# Side chain by side chain: a minibinder for a rubrerythrin domain protein

The target is a bacterial rubrerythrin diiron-binding domain-containing protein.

Target sequence: MTLTQKETGLLKDLKGQEQLCIEKYRKYAAEAKSDQLRNLFNNIASVEEKHLTWVTDMMNGKDVATTSEIHADNQNCTAFSYPDEDSRQKDAFFCRDLLATEKHASSLYDVSVFEFTSPTARKTLNRIQSDEQQHGEQLYAYMKANNMYS

Starting binder sequence: RHRMLTADERDRVLDEAFRIWYRSRGVEGFHKVIAYLRENAPQLVRAFRIFARHYYRDNGLDDRLLDQ

Predicted complex (target, then binder):
Amino acid sequence: MTLTQKETGLLKDLKGQEQLCIEKYRKYAAEAKSDQLRNLFNNIASVEEKHLTWVTDMMNGKDVATTSEIHADNQNCTAFSYPDEDSRQKDAFFCRDLLATEKHASSLYDVSVFEFTSPTARKTLNRIQSDEQQHGEQLYAYMKANNMYS
Amino acid sequence: RHRMLTADERDRVLDEAFRIWYRSRGVEGFHKVIAYLRENAPQLVRAFRIFARHYYRDNGLDDRLLDQ
Repeated sequence: MTLTQKETGLLKDLKGQEQLCIEKYRKYAAEAKSDQLRNLFNNIASVEEKHLTWVTDMMNGKDVATTSEIHADNQNCTAFSYPDEDSRQKDAFFCRDLLATEKHASSLYDVSVFEFTSPTARKTLNRIQSDEQQHGEQLYAYMKANNMYS
Repeated sequence: RHRMLTADERDRVLDEAFRIWYRSRGVEGFHKVIAYLRENAPQLVRAFRIFARHYYRDNGLDDRLLDQ
């Protein structure tokens, strides 16, 4: 696949976004008080690493198959018994920051998708965007279960 | 409000949007795609507007015509 200069620039931006997402998820997983939240962050980071590979392959002129490496499932969240309000608020901050990051990433993929001429490239970008929306829903479910909306 | 679209649903919406766009280019085509997206994937309206502005600018057209 031959990329235009605009397409190459968009992929560089998307790559940077994926790298930032992975870094934040791994950092916050190491700091999370809740084991459930740590596992969630690490699972999402693993999906983001697959996305980074897909974007990198596209930058190298490879067509990426749209066959899914779908992570199993959106697990139902249960409330975690936080030992104190400070630790709950710390985990709540991680969730809010990552949710904003997921919304931003989803928006970048939405604006990028119309700019690609290859239908195969657009399918790949749509798969990634769909995964980003799923990640947002997973964060939202955890926040809801733990009363992190206020 | 609309629920999240699956990747397959997004693919179908994009294919139809491009069919409308290439069949009725210019300001008429733009408004037809906007109307279609408002009904089928409102979250993509802004993204398409951005694309259309880039297209107009890249082709030496007045992108302010898309504000109507």

Every structure and every change in binding described here is a computational prediction, unconfirmed by measurement.

## Along helix 3

In this model, Q43H appears to leave the binder worse at binding the target. Position 43 sits in the binder's helix 3, where glutamine and histidine alike only graze the target's D110. Binder A47 loses its packing against D110, which may account for the drop. The starting sequence remains the working design, the best so far and the one each new mutant is built from and compared with.

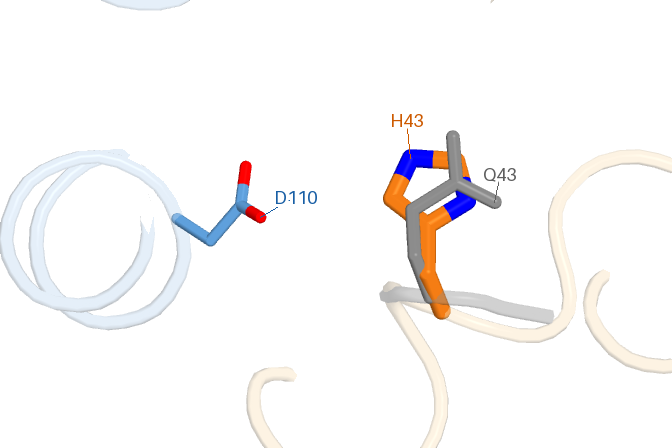
Q43H near target D110, with the old side chain in gray, the new one in orange and the target in blue. Throughout, dashed lines are the polar contacts of just the one model drawn; some don't hold up in repeat predictions, and the text doesn't count them.

Against the working design, H54Y is predicted to make a poorer binder. H54, farther along helix 3, forms a hydrogen bond with the target's E115, while the larger tyrosine only brushes E115 and target K6. A salt bridge appears elsewhere, between binder D15 and target R122, but it seems not to make up for the lost bond.

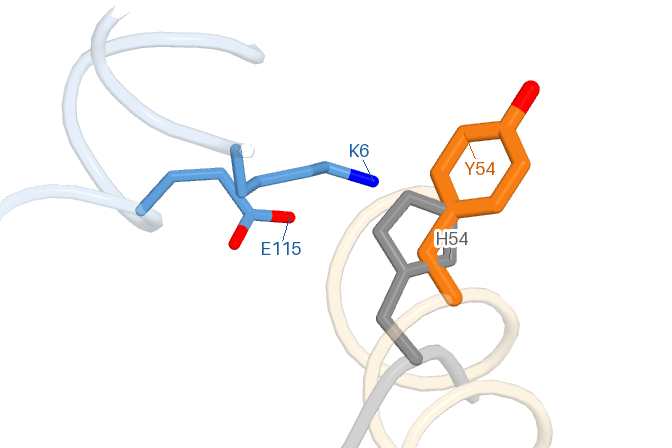
H54Y with target residues K6 and E115.

With the replacement F48V, the binder is expected to bind far less strongly. F48 in helix 3 rests against the target's F114, one aromatic ring on another. The mutant yields no reliable bound structure, so its contacts are unknown, but a short, branched valine probably cannot fill the space the ring leaves.

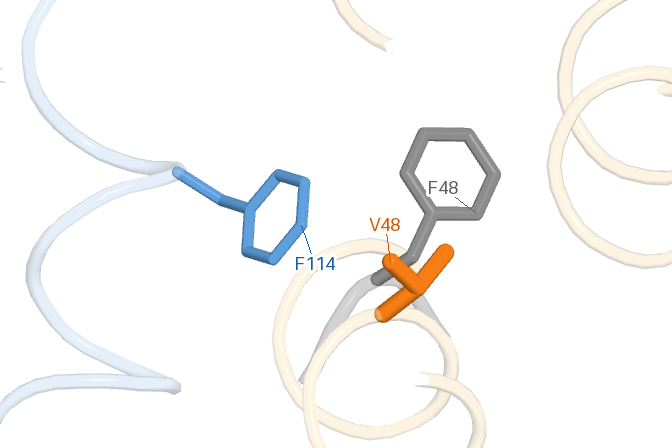
F48V beside target F114.

Versus the working design, F51R binds far worse in the prediction. F51, about one turn past F48, lies against the target's F114 and E115. Arginine could in principle pair with that glutamate, yet the mutant cannot be placed on the target with any confidence. The likely lesson is that covering F114 with a hydrophobic side chain matters more here than matching a nearby charge.

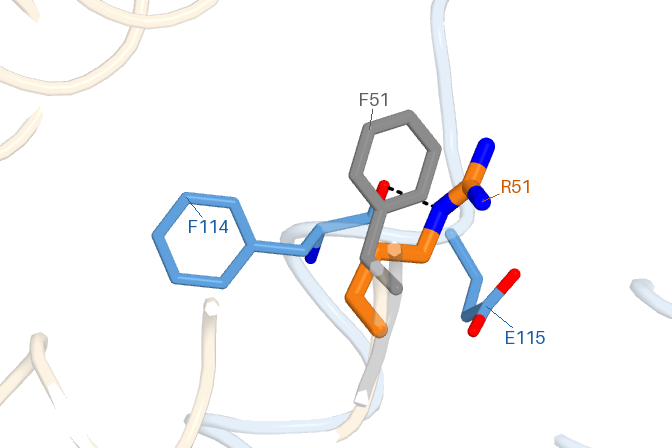
F51R with target residues F114 and E115.

## The N-terminal loop and the polar contacts

The M4R mutant is predicted to bind about as well as the working design. In the binder's N-terminal loop, methionine leans on the target's Q133 and E137, and arginine does the same, probably because both are long and flexible. The bridge from binder D15 to target R122 appears again without a clear benefit, and M4 stays.

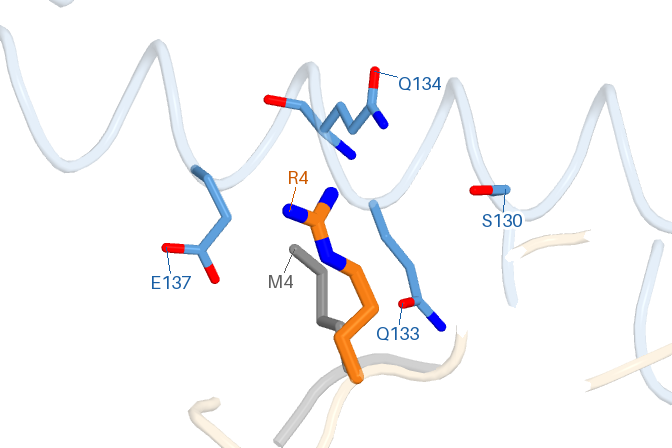
M4R among target residues S130, Q133, Q134 and E137.

In this model, R10L appears to leave the binder far worse at binding. From helix 1, R10 makes a salt bridge with the target's D110, and it both hydrogen-bonds to and lies against target N126 and Q129. Leucine keeps only the packing with N126. With no charge and no side-chain hydrogen-bond donors, it cannot sustain that polar network, which plausibly explains the large loss.

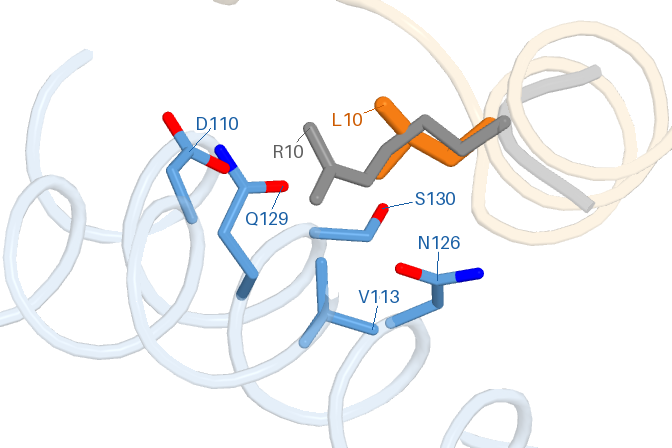
R10L with target residues including D110, N126 and Q129.

Back in helix 3, H54R is predicted to give a poorer binder than the working design. Histidine's hydrogen bond to target E115 becomes a salt bridge, and binder D15 pairs with target R122. Both look favorable on paper, so the contacts do not explain the result. The working design is still the starting sequence.

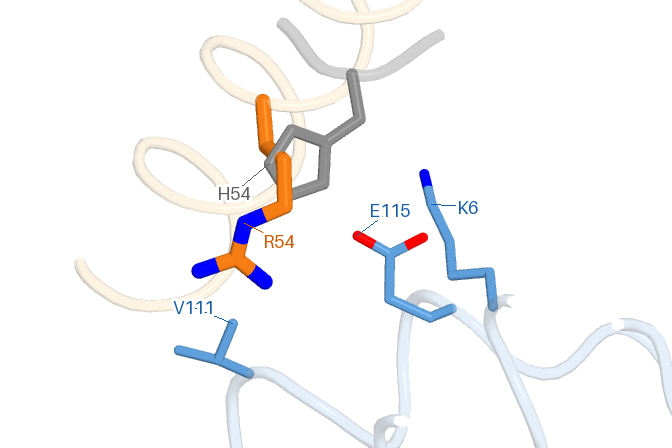
H54R with target residues K6, V111 and E115.

## Along helix 1

With F18L, the binder is expected to bind the target more strongly. Leucine sits against the target's F114 and R122, just as phenylalanine does. Around it, binder D15 gains the salt bridge to R122, while binder L44 and A47 lose their packing with F114 and binder H54 loses its hydrogen bond to target E115.

The smaller hydrophobic side chain may let the helices settle into a better fit. The D15 bridge is unlikely to be the whole story, since it also forms in mutants that bring no improvement. F18L joins the working design.

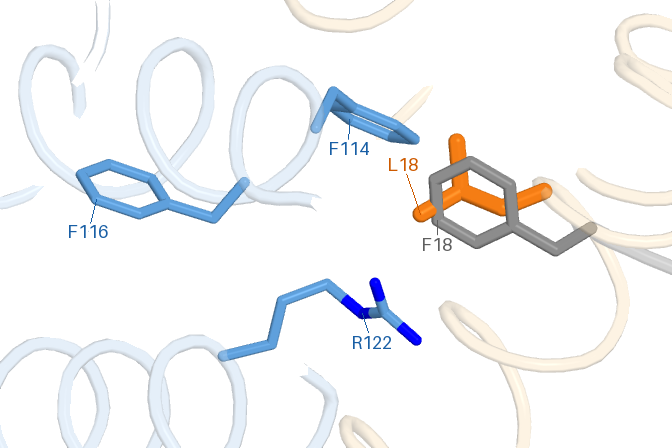
F18L with target residues F114, F116 and R122.

Versus this new working design, R10P is computed to bind far worse. It removes the arginine that links to the target's D110, N126 and Q129, and no trustworthy complex emerges. Proline also lacks the backbone NH that helical hydrogen bonding uses, so it may distort helix 1 as well.

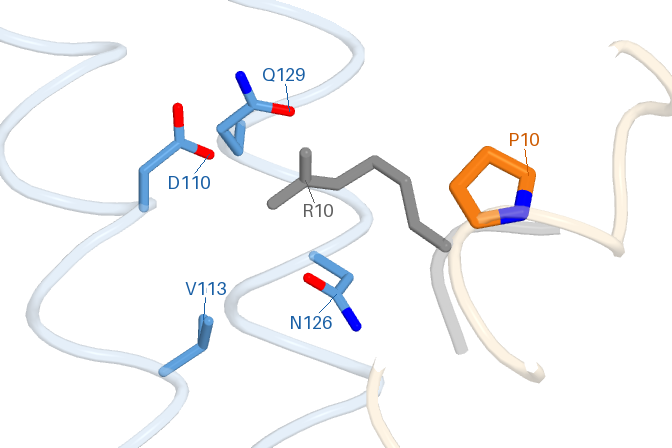
R10P laid onto the earlier design's pose, with target residues D110, V113, N126 and Q129.

The L18D mutant is modelled as a much weaker binder than the working design. Aspartate gives up leucine's packing with target F114 and R122 and forms a salt bridge to R122, while binder D15 loses its own bridge to that residue. Binder L44 and A47 regain contact with F114, but that is no rescue. Position 18 seems to need a hydrophobic side chain, and the added charge merely changes R122's partner.

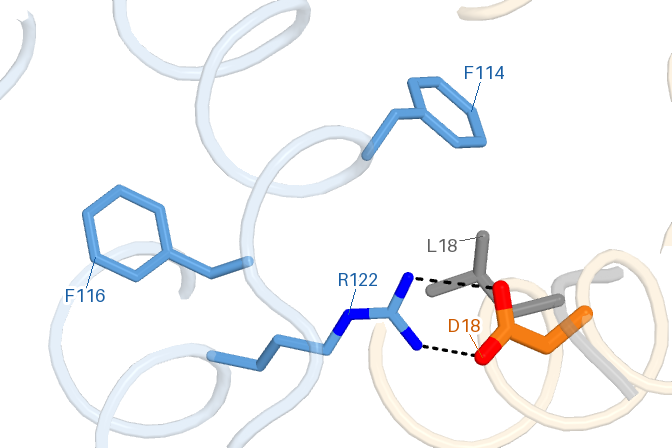
L18D with target residues F114, F116 and R122.

In this model, D11T appears to leave the binder better at binding the target. Threonine keeps both aspartate's packing against target K123 and the hydrogen bond to target N126. The gains come elsewhere, as binder M4 reaches target Q134 and binder A47 returns to target F114. A neutral side chain with a methyl group may seat the binder more snugly while still satisfying N126. D11T is carried forward alongside F18L.

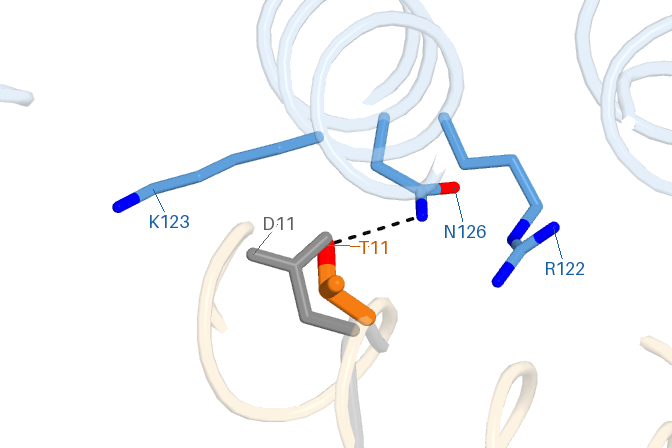
D11T with target residues R122, K123 and N126.

Against the working design, R19A is predicted to leave binding essentially unchanged. Although position 19 directly follows L18, neither arginine nor alanine makes lasting contact with the target. Consecutive residues in a helix point about 100 degrees apart, so one can sit in the interface while its neighbor faces elsewhere. R19 stays.

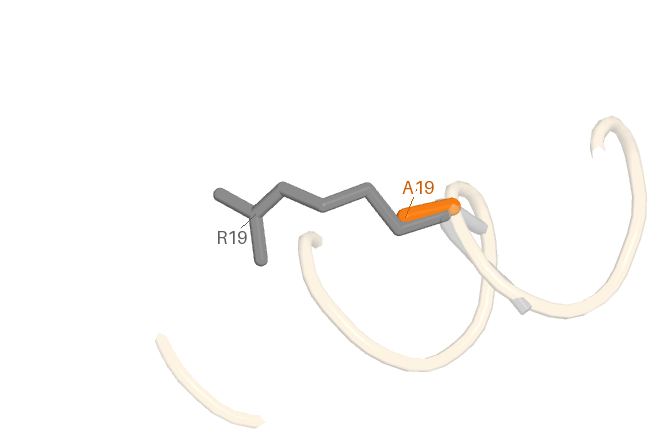
R19A, with no target residue close enough to be drawn.

With D15Q, the binder is expected to hold the target less strongly. In the working design, D15 forms the salt bridge with target R122. Glutamine is polar but uncharged, and it finds no stable partner on the target. This suggests that the charge pair does contribute in this setting, and D15 is retained.

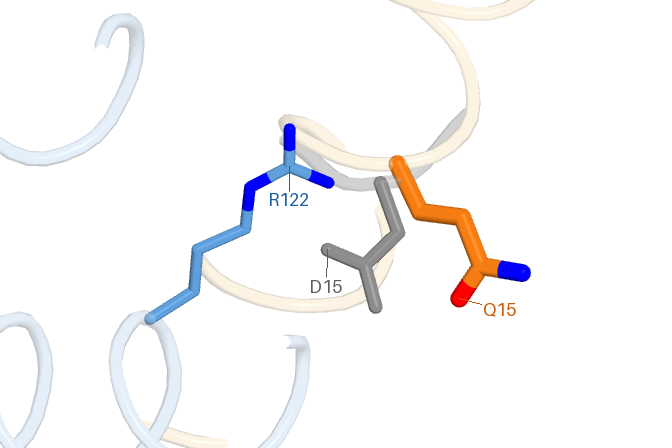
D15Q beside target R122.

Versus the working design, L14T binds better in the prediction. Leucine nestles against the target's V113, F114 and R122. Of these, threonine keeps only F114, but it adds a hydrogen bond to target N126. Binder A47, meanwhile, slips off F114 again.

Position 14 lies where a hydrophobic patch meets polar surface, and threonine offers both a methyl and a hydroxyl group. That match may be worth more than the lost packing. The working design now carries F18L, D11T and L14T.

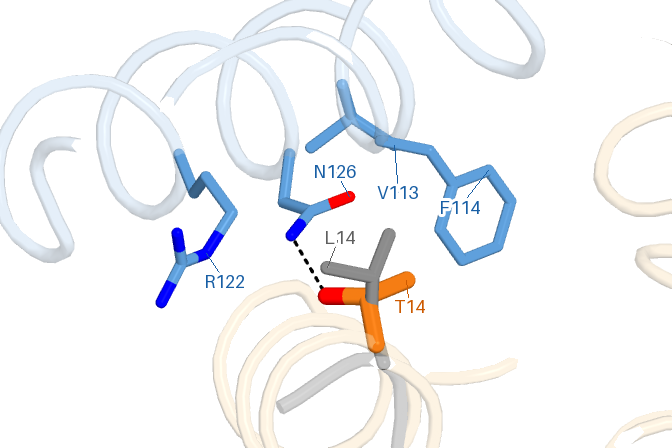
L14T among target residues V113, F114, R122 and N126.

## Facing the target's S107 to E115 stretch

The R10M mutant is predicted to be a weaker binder than the working design. Like leucine at this helix 1 position, methionine touches target N126 but forfeits the salt bridge to D110 and the hydrogen bonds to N126 and Q129. A long, flexible side chain is apparently no substitute for arginine's charged tip.

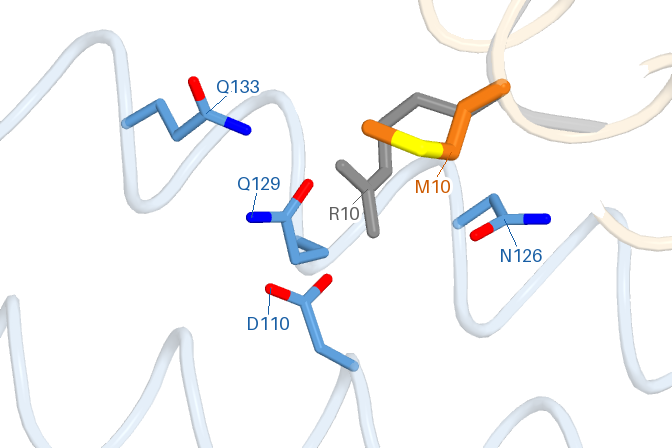
R10M with target residues D110, N126, Q129 and Q133.

In this model, H54K in helix 3 appears to leave the binder neither better nor worse at binding. By now histidine only skims the target's K6 and E115, and lysine does likewise. Tyrosine and arginine each displaced a histidine that was hydrogen-bonded to E115, so there may simply be less to lose in the present design. H54 stays.

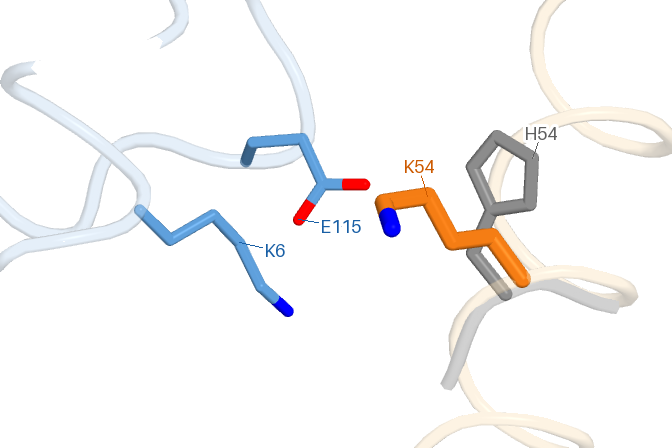
H54K with target residues K6 and E115.

Against the working design, R46N is predicted to bind about equally well. R46 in helix 3 makes only glancing contact with the target's S107, and the shorter asparagine has no persistent contact at all. So faint a touch seems to matter little, and the replacement is not kept.

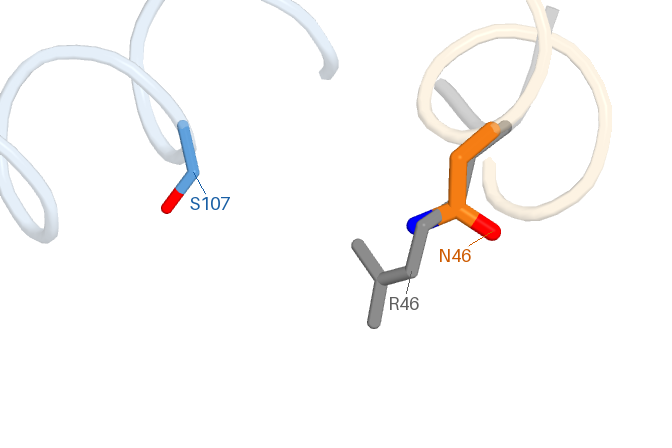
R46N near target S107.

## The whole interface

The best design overall combines D11T, L14T and F18L, all in helix 1. It is predicted to bind far better than the starting sequence, and its interface is modelled with confidence.

Final binder sequence: RHRMLTADERTRVTDEALRIWYRSRGVEGFHKVIAYLRENAPQLVRAFRIFARHYYRDNGLDDRLLDQ

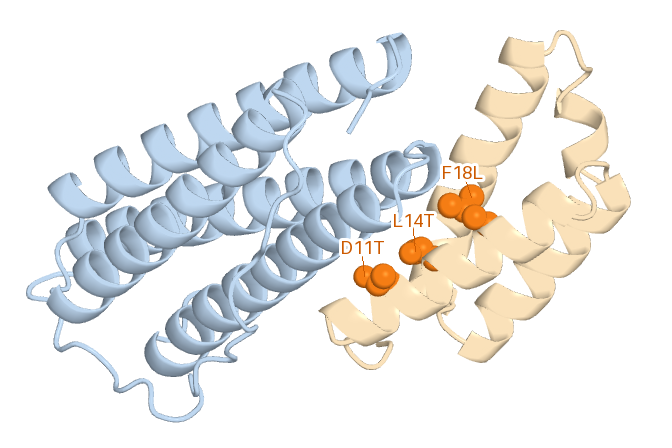
The final complex, with the target in pale blue, the binder in pale orange and the side chains that differ from the start as orange spheres.

The predictions favor a binder that surrounds the target's F114 with hydrophobic side chains: aromatic rings at binder positions 48 and 51, and leucine in preference to phenylalanine at 18. At the border of that patch they favor threonine at binder positions 11 and 14, small residues that can pack while hydrogen-bonding to target N126.

They also favor charge in specific places. Binder R10 ties together the target's D110, N126 and Q129, and binder D15 pairs with target R122. Binder D58 bridges to target K6 as well, though no mutant tests its value. There is more freedom at binder positions 4, 19 and 46, where the replacements tried make little predicted difference.

The changes to avoid, by these predictions, are shrinking binder F48 to valine, putting a charge at 18 or 51, trading R10 for a nonpolar residue and neutralizing D15. Histidine at 43 and tyrosine or arginine at 54 are also disfavored, at least in the starting design. On this target, the predictions favor keeping the hydrophobic cover on F114 and the network around binder R10 over adding salt bridges wherever they fit.